Student: How does an antibody grip a site where aromatic rings, positive charges and exposed backbone lie side by side? The target is an Ig-like C2-type domain of human Fc receptor-like B.

Target sequence: DWLILQVPYAPVFEGEPLVLRCRGWYDKVVYKLHYYHDGQAVRYFHSSANYTVLQARASDSGRYQCSGTMRIPVESAPMFSAKVAVT

Starting antibody Fv: VH: QVQLQQSGPRLVRPSQTLSLTCAISGDSVSKESLVWSWIRQSPSRGLEWLGRTFYVDFFINEYAVSVKSRITVNPDTSRNQFTLQLNSVTPEDTALYYCARIDEQDSGLAFDYWGQGTLVTVSS VL: QSALTQPASVSGSPGQSITISCTGTSSDVRRDNFVTWYQQHPDKAPKVLLYYVNTRHSGVSSRFSGSKSGNTASLTISGLQAEDQADYHCSSLDRNDNPVFGGGTKLTVL

Folding the sequences together gives this model.
Amino acid sequence: DWLILQVPYAPVFEGEPLVLRCRGWYDKVVYKLHYYHDGQAVRYFHSSANYTVLQARASDSGRYQCSGTMRIPVESAPMFSAKVAVT
Amino acid sequence: QVQLQQSGPRLVRPSQTLSLTCAISGDSVSKESLVWSWIRQSPSRGLEWLGRTFYVDFFINEYAVSVKSRITVNPDTSRNQFTLQLNSVTPEDTALYYCARIDEQDSGLAFDYWGQGTLVTVSS
Amino acid sequence: QSALTQPASVSGSPGQSITISCTGTSSDVRRDNFVTWYQQHPDKAPKVLLYYVNTRHSGVSSRFSGSKSGNTASLTISGLQAEDQADYHCSSLDRNDNPVFGGGTKLTVL
């Protein structure tokens, strides 16, 4: 896969930071970067950046993915992330 | 404290090049997460984004379709500034020109700091 | 012509609530939640109020709120005050991920 959405290994508790990282193939810079939560675009960055929610809430659980382009010949498809359990 | 200070001539003749400078204090033109833009405002067109520069390993410049053939935005790390050059101007380019910044890590896609504005008149 | 349509003017009395709309009428305007609202007083640069539809910028009063339904975003100002008299601009992204602005709305406080 050309894009991988990295999610926290352990569950994220309410009030704690939630950090997602969209990474390109061989750690290349991702441009026109979008983060999606349950199908809705929630953040845009001109280039690679983390999606950060400083104080996670139950509403931040759900399915995440990212999309973007790299300066290589092949356009990358969005990657799915696992549901983040917030308790 | 971030400040954007604009300079450049206020009167430009048709067919000449409009040149403006935006000097940055309190931040760096090459700081990642920051996006530096030129925006103009006129009664007939309202606010109009013209172009941007931002740094990721090197500077990337992107321009509005309406001016792409005539515009250059140049970052300058040694002077901590970025410039606008708009070639072959006509009276339609008369506007109040602003430089402005986005901090993607702070205020999303909002232009959170603006220069003071430079009213540029294109007339013979 | 602006790709984002705003009413040219709105008015209200002190203490009232008013709403300013911003509608994407061009196919080149995206239908996502990257809507930014700016306030501009005469002879001043625009000042950000809200971004991502309804997130208030630091220092912005809770009297300013935002919403979006379909292709129309709305800025609501509650408890209208004299200092709210200004021009209001919406902004979004086009299909090239470039900023586009609405034509602006002049708010008059009666």

Tutor: It has to fit around the rings while giving the polar groups partners. Every structure and binding effect here is predicted; none is measured. Antibody residues are marked heavy or light, and numbering is sequential along each chain. Each trial modifies the parent sequence, meaning the best design so far.

Student: Is there any binding benefit from heavy Phe54Glu + heavy Asp57Ser + light Asn33Leu?

Tutor: None. It's a large predicted liability. In the parent sequence, heavy Phe54 rests against target His46, while the other two only graze the target. Trading that ring for a charge may be costly, but the variant has no reliable docked structure to show which change matters.

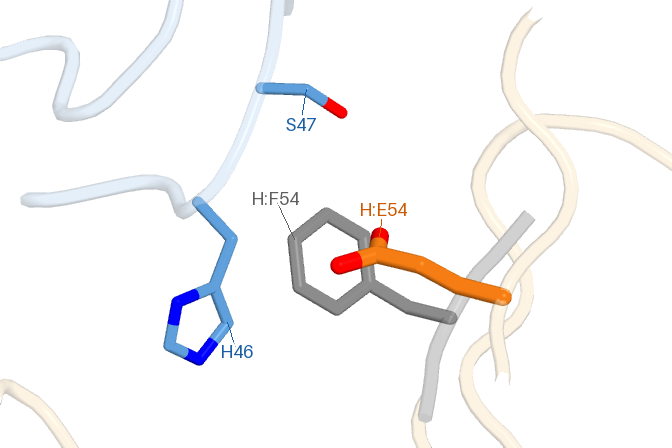
Heavy Phe54Glu near target His46 and Ser47, with the old side chain gray, the new one orange and target residues blue. Here and below, any dashes link polar atoms that lie close in one sampled model; the description keeps to bonds found in a majority of the models.

Student: Is heavy Ile60Leu better, worse or the same as the parent sequence?

Tutor: About the same, as predicted, and it isn't kept. Both isomers touch target Tyr31 from CDR-H2. Leucine also reaches target Arg71, with no evident reward.

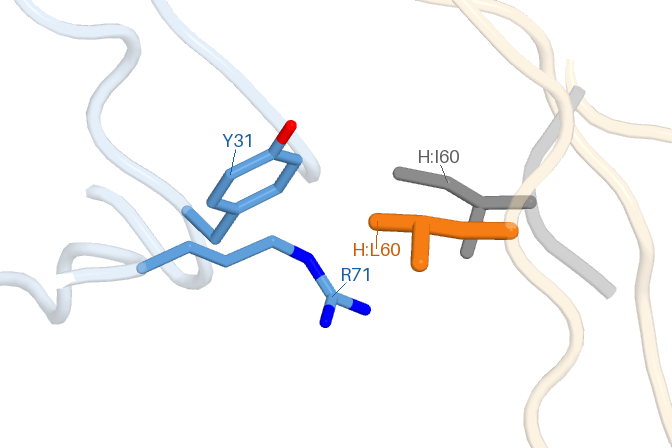
Heavy Ile60Leu with target Tyr31 and Arg71.

Student: What does heavy Glu104Asp do to the strength of the complex?

Tutor: It strengthens the modelled complex and enters the parent sequence. Either acid in this CDR-H3 position lies against target Phe45 and His46, hydrogen-bonding to the histidine's side chain and backbone. Aspartate adds a bond to the backbone of target Ser47, and heavy Glu62 gains a salt bridge to target Lys32. The shorter, less flexible side chain may seat the loop better.

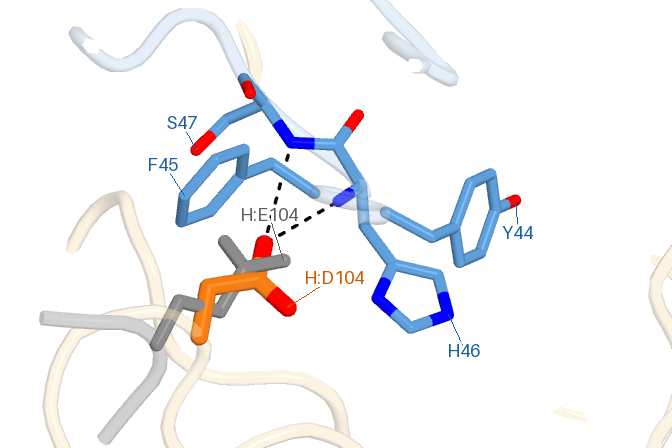
Heavy Glu104Asp with target Phe45, His46 and Ser47.

Student: Good or bad for binding: heavy Ser33Asp + heavy Asp104Glu + heavy Leu109Pro?

Tutor: Very bad, in the prediction. Heavy 33 loses its faint touch on target Ser47, and heavy 104 its bond to that residue's backbone. Proline gives up leucine's contact with target Tyr44 and may also constrain CDR-H3. The blame can't be divided.

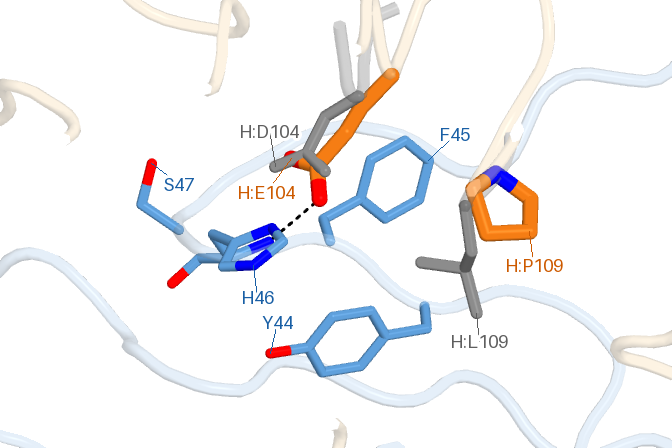
Heavy Asp104Glu + heavy Leu109Pro with target Tyr44 through Ser47.

Student: Does binding rise after heavy Val35Asn + heavy Asp57Leu + heavy Leu109Ile?

Tutor: No, predicted binding falls. The three positions keep their respective partners, target His46, Val29 and Tyr44, and asparagine even adds a hydrogen bond to the histidine. Heavy Val56 loses target Tyr31, but the contacts don't clearly explain the decline.

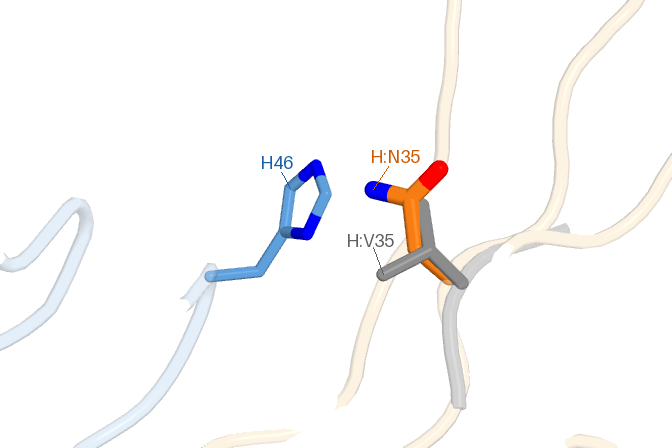
Heavy Val35Asn with target His46.

Student: Any benefit from heavy Val35Asn + heavy Ile102Leu + heavy Asp104Ser?

Tutor: None. It's a computed liability. All three positions still touch target His46, but serine lacks aspartate's hydrogen bond to the ring, and heavy Arg52 loses its hold there too. Asparagine's new bond to that ring apparently can't compensate.

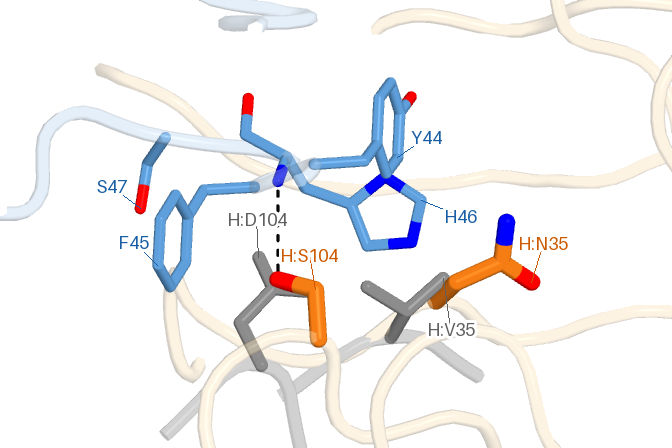
Heavy Asp104Ser + heavy Val35Asn with target Tyr44 through Ser47.

Student: How does heavy Phe59Trp + heavy Asp104Glu + heavy Leu109Pro compare with the parent sequence?

Tutor: It's predicted to be worse. Neither ring at heavy 59 has a lasting target contact, and glutamate bonds to both target His46 and Ser47. However, proline again lets go of target Tyr44, heavy Ile102 leaves target His46, and light Arg30 loses its bond to target His34. Those losses may outweigh glutamate's bonding.

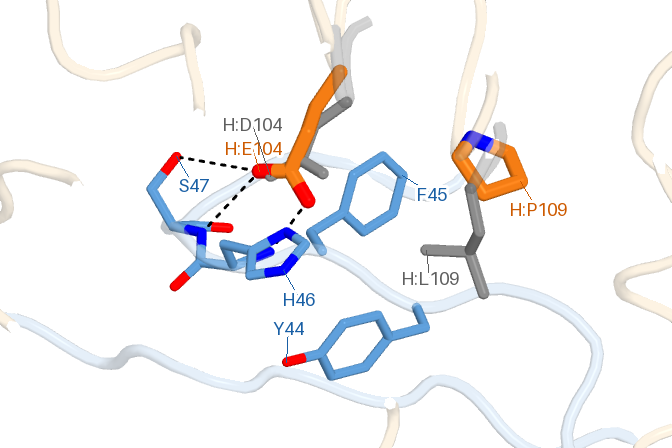
Heavy Asp104Glu + heavy Leu109Pro beside target Tyr44 through Ser47.

Student: What does heavy Val35Leu + light Arg30Thr + light Asp97Met do to the complex?

Tutor: It greatly weakens the predicted complex. Methionine keeps aspartate's contact with target Tyr44 and reaches target His34, but threonine drops arginine's hydrogen bond to that histidine. Leucine still meets target His46, while heavy Arg52 and Ile102 no longer nestle against it. Crowding is plausible, though no change is isolated.

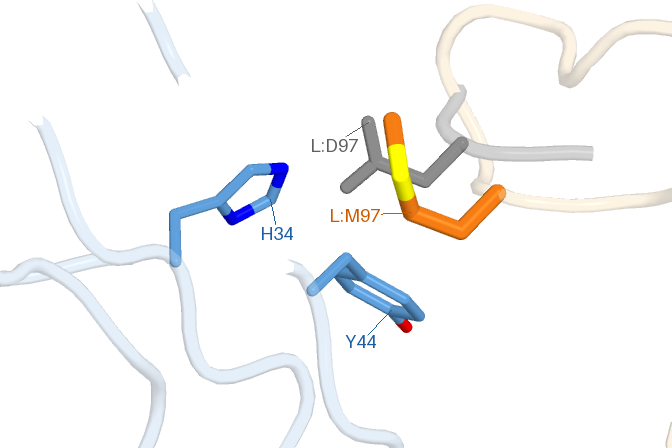
Light Asp97Met with target His34 and Tyr44.

Student: Is light Arg31His good or bad for binding?

Tutor: Neither, by the prediction, so the parent sequence stands. This CDR-L1 arginine only brushes target Gln40, and histidine finds no stable partner, so little seems to be at stake.

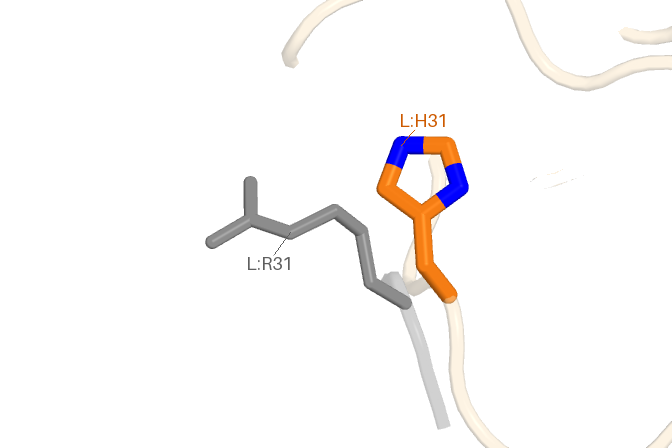
Light Arg31His, with no target residue near enough to draw.

Student: Does binding rise after heavy Phe59Trp + heavy Leu109Val + light Arg31His?

Tutor: Yes, computed binding rises, and all three are carried forward. Valine preserves the contact with target Tyr44, while the other two make no lasting contact. Heavy Asp104, Asp106 and Ser107 gain backbone hydrogen bonds to target Arg43, although the salt bridge to target Lys32 goes. Valine favors an extended backbone and may help align CDR-H3 with the target strand. The histidine is neutral alone, but tryptophan could share the credit.

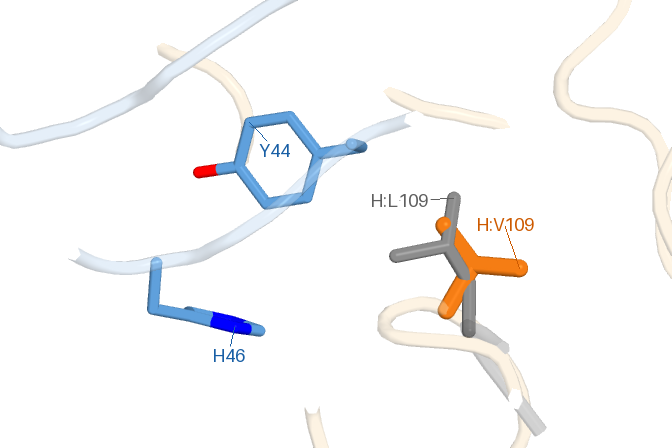
Heavy Leu109Val with target Tyr44 and His46.

Student: Any binding benefit from heavy Phe58Lys + heavy Asp104Glu + light Tyr52Ala?

Tutor: None. It's an expected liability. Glutamate retains aspartate's contacts, but two aromatic rings disappear. Heavy Phe58 leans on target Arg71, while light Tyr52 lies along target Arg43 and bonds to the backbone of target Tyr44. Neither replacement engages the target. Rings suit arginine's flat face, whereas lysine brings a like charge and alanine has little reach.

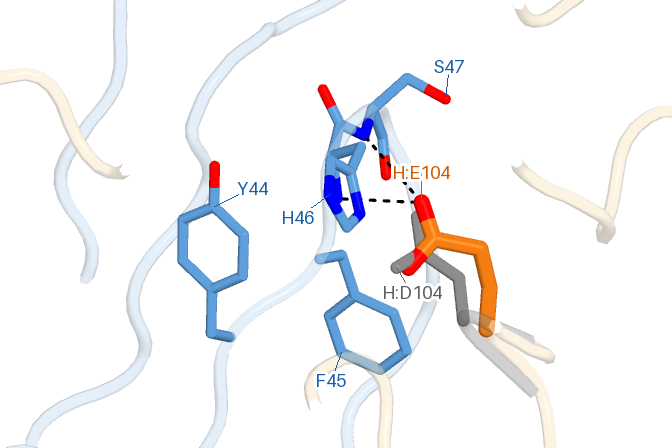
Heavy Asp104Glu with target Tyr44 through Ser47.

Student: Is heavy Gln105Glu better, worse or the same?

Tutor: Worse, in the prediction. Both side chains merely skim target Arg43, so the added charge earns no salt bridge. Heavy Arg52 also ends up near the like-charged target Lys32, but the cause is unclear.

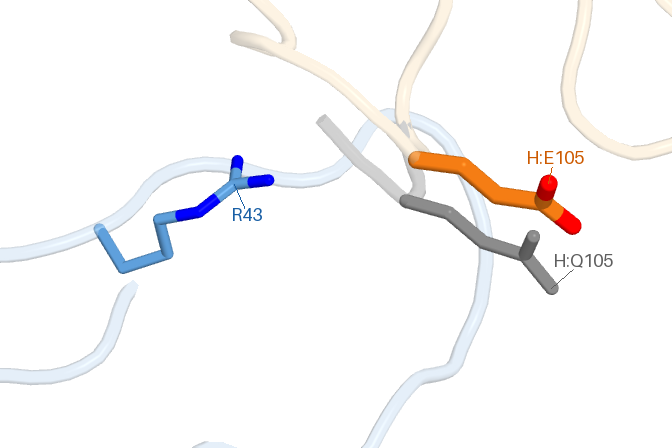
Heavy Gln105Glu with target Arg43.

Student: What does light Asn96Gln do to binding strength?

Tutor: Nothing notable is predicted, and it isn't adopted. This CDR-L3 position bonds to target Lys32 through its backbone, which either residue can supply.

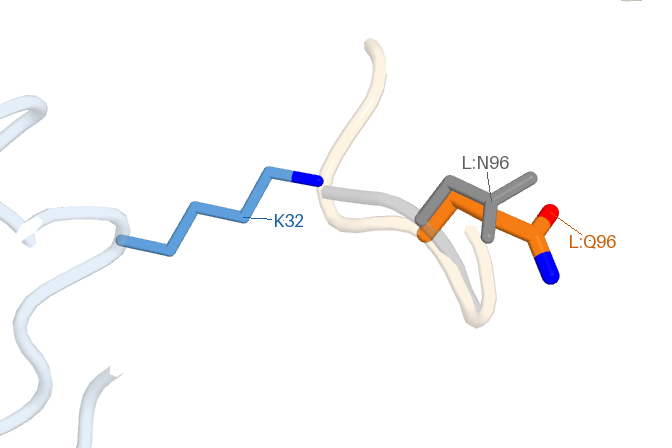
Light Asn96Gln with target Lys32.

Student: Good or bad: heavy Asp104Glu + light His57Ile + light Pro99Thr?

Tutor: Very bad for modelled binding. Glutamate bonds to target His46 and Ser47, yet heavy 104, 106 and 107 all lose their backbone bonds to target Arg43. Neither light position holds the target before or after, though they could matter indirectly through loop shape.

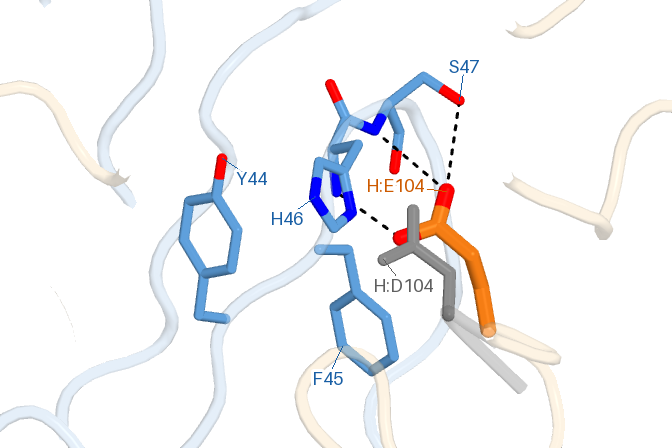
Heavy Asp104Glu beside target Phe45, His46 and Ser47.

Student: Does binding rise after heavy Asp104Lys + heavy Ser107Lys + heavy Gly108Ser?

Tutor: No, it's predicted to fall sharply. The original residues run alongside target Arg43 through His46. Lysines would bring bulk and positive charge near that arginine while removing the acid that holds the histidine. That is inference, since no trustworthy bound arrangement emerges.

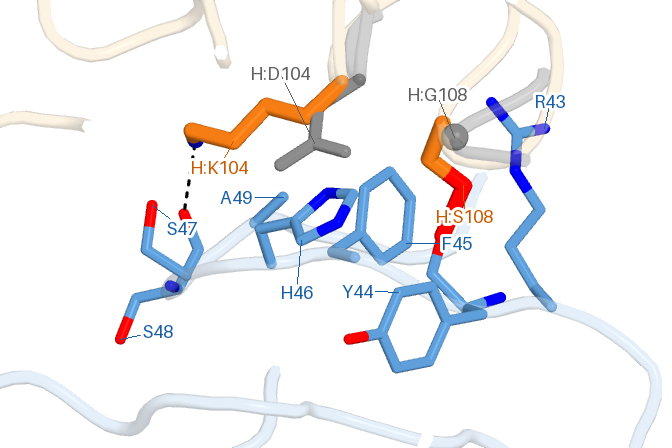
Heavy Asp104Lys + heavy Gly108Ser with target Arg43 through Ala49.

Student: Any benefit from heavy Val35Trp?

Tutor: None. It's a severe predicted liability. Tryptophan keeps this CDR-H1 position against target His46 and adds a hydrogen bond, but heavy Arg52 loses its own bond to that residue. The large ring probably disturbs a pocket that valine fits.

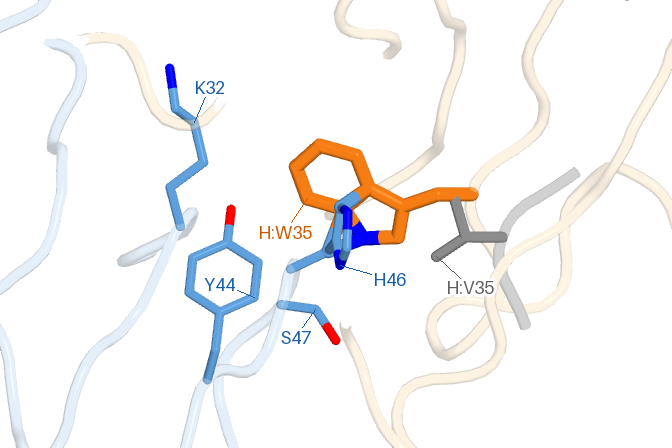
Heavy Val35Trp with target Lys32, Tyr44, His46 and Ser47.

Student: Is heavy Gln105Glu + heavy Asp106Leu + light Asp32Ile better, worse or the same?

Tutor: Better, as computed, and it becomes the parent sequence. The contacts don't explain why: heavy 105 still grazes target Arg43, heavy 106 keeps its backbone bond there, and light 32 has no firm partner. Since heavy Gln105Glu is unfavorable alone, its companions seem to matter, perhaps by removing acids that have no salt bridge to the target.

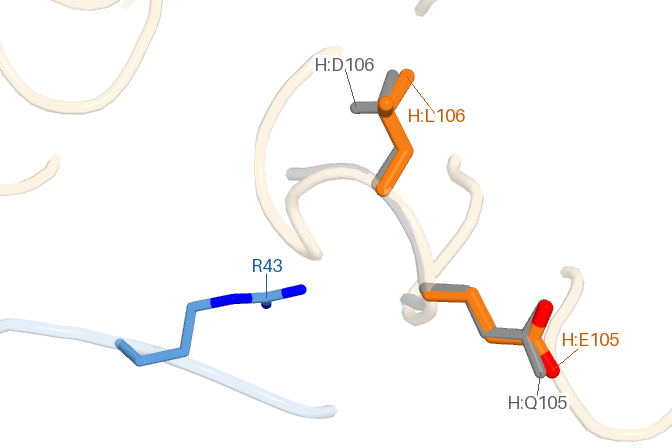
Heavy Asp106Leu + heavy Gln105Glu with target Arg43.

Student: What does heavy Gly108Tyr do to the strength of the complex?

Tutor: It weakens the predicted complex. Glycine sits just within reach of target Arg43, Tyr44 and His46. Tyrosine gains contact with target Phe45, but heavy Asp104 and Ser107 lose backbone bonds to target Arg43, and light Asn33 loses its bond to target Gln40. Glycine's small size probably lets the loop lie close.

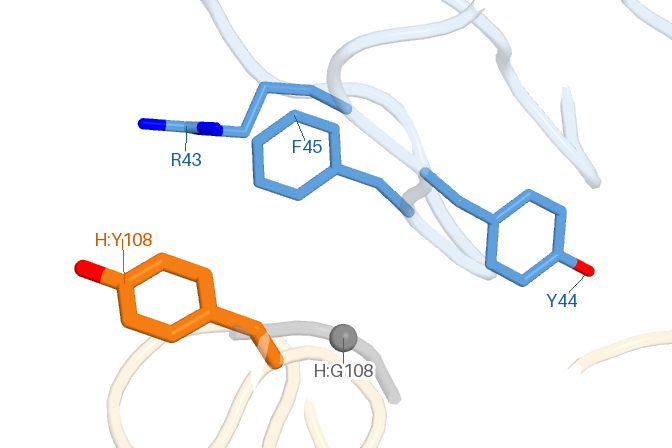
Heavy Gly108Tyr with target Arg43, Tyr44 and Phe45.

Student: Which design is best overall?

Tutor: The one carrying heavy Phe59Trp + Glu104Asp + Gln105Glu + Asp106Leu + Leu109Val and light Arg31His + Asp32Ile. It is predicted to bind far better than the start, with a confidently modelled interface.

Final sequence: VH: QVQLQQSGPRLVRPSQTLSLTCAISGDSVSKESLVWSWIRQSPSRGLEWLGRTFYVDFWINEYAVSVKSRITVNPDTSRNQFTLQLNSVTPEDTALYYCARIDDELSGVAFDYWGQGTLVTVSS VL: QSALTQPASVSGSPGQSITISCTGTSSDVRHINFVTWYQQHPDKAPKVLLYYVNTRHSGVSSRFSGSKSGNTASLTISGLQAEDQADYHCSSLDRNDNPVFGGGTKLTVL

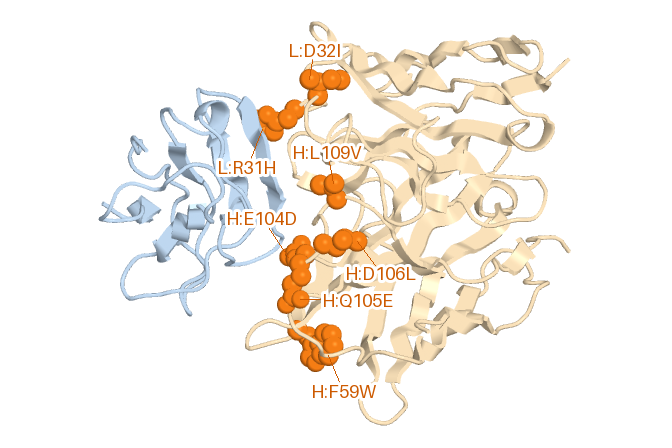
The whole final complex, with the target pale blue, the antibody pale orange and side chains that differ from the start as orange spheres.

Student: So what does this target want from a binder?

Tutor: The predictions favor a close fit along target Arg43 through His46. Around that histidine, they favor a short acid at heavy 104 and compact valine at heavy 35, with heavy Arg52 hydrogen-bonding and heavy Phe54 and Ile102 lining the pocket. Along the strand, they favor CDR-H3 backbone bonds to target Arg43, glycine at heavy 108, and a small branched hydrophobe at heavy 109 against target Tyr44.

The best design also keeps aromatics against the target's arginines, at heavy 58, light 34 and light 52, and polar partners for target Gln40 and His34, at light 33 and 97. Heavy 60 and light 96 tolerate conservative changes.

The predictions discourage bulk at heavy 35 or 108. On the less certain evidence of combined changes, they also discourage proline at heavy 109, lysines in CDR-H3 and removing interface aromatics. A new contact seems a poor trade when it displaces the bonds to target Arg43 or His46.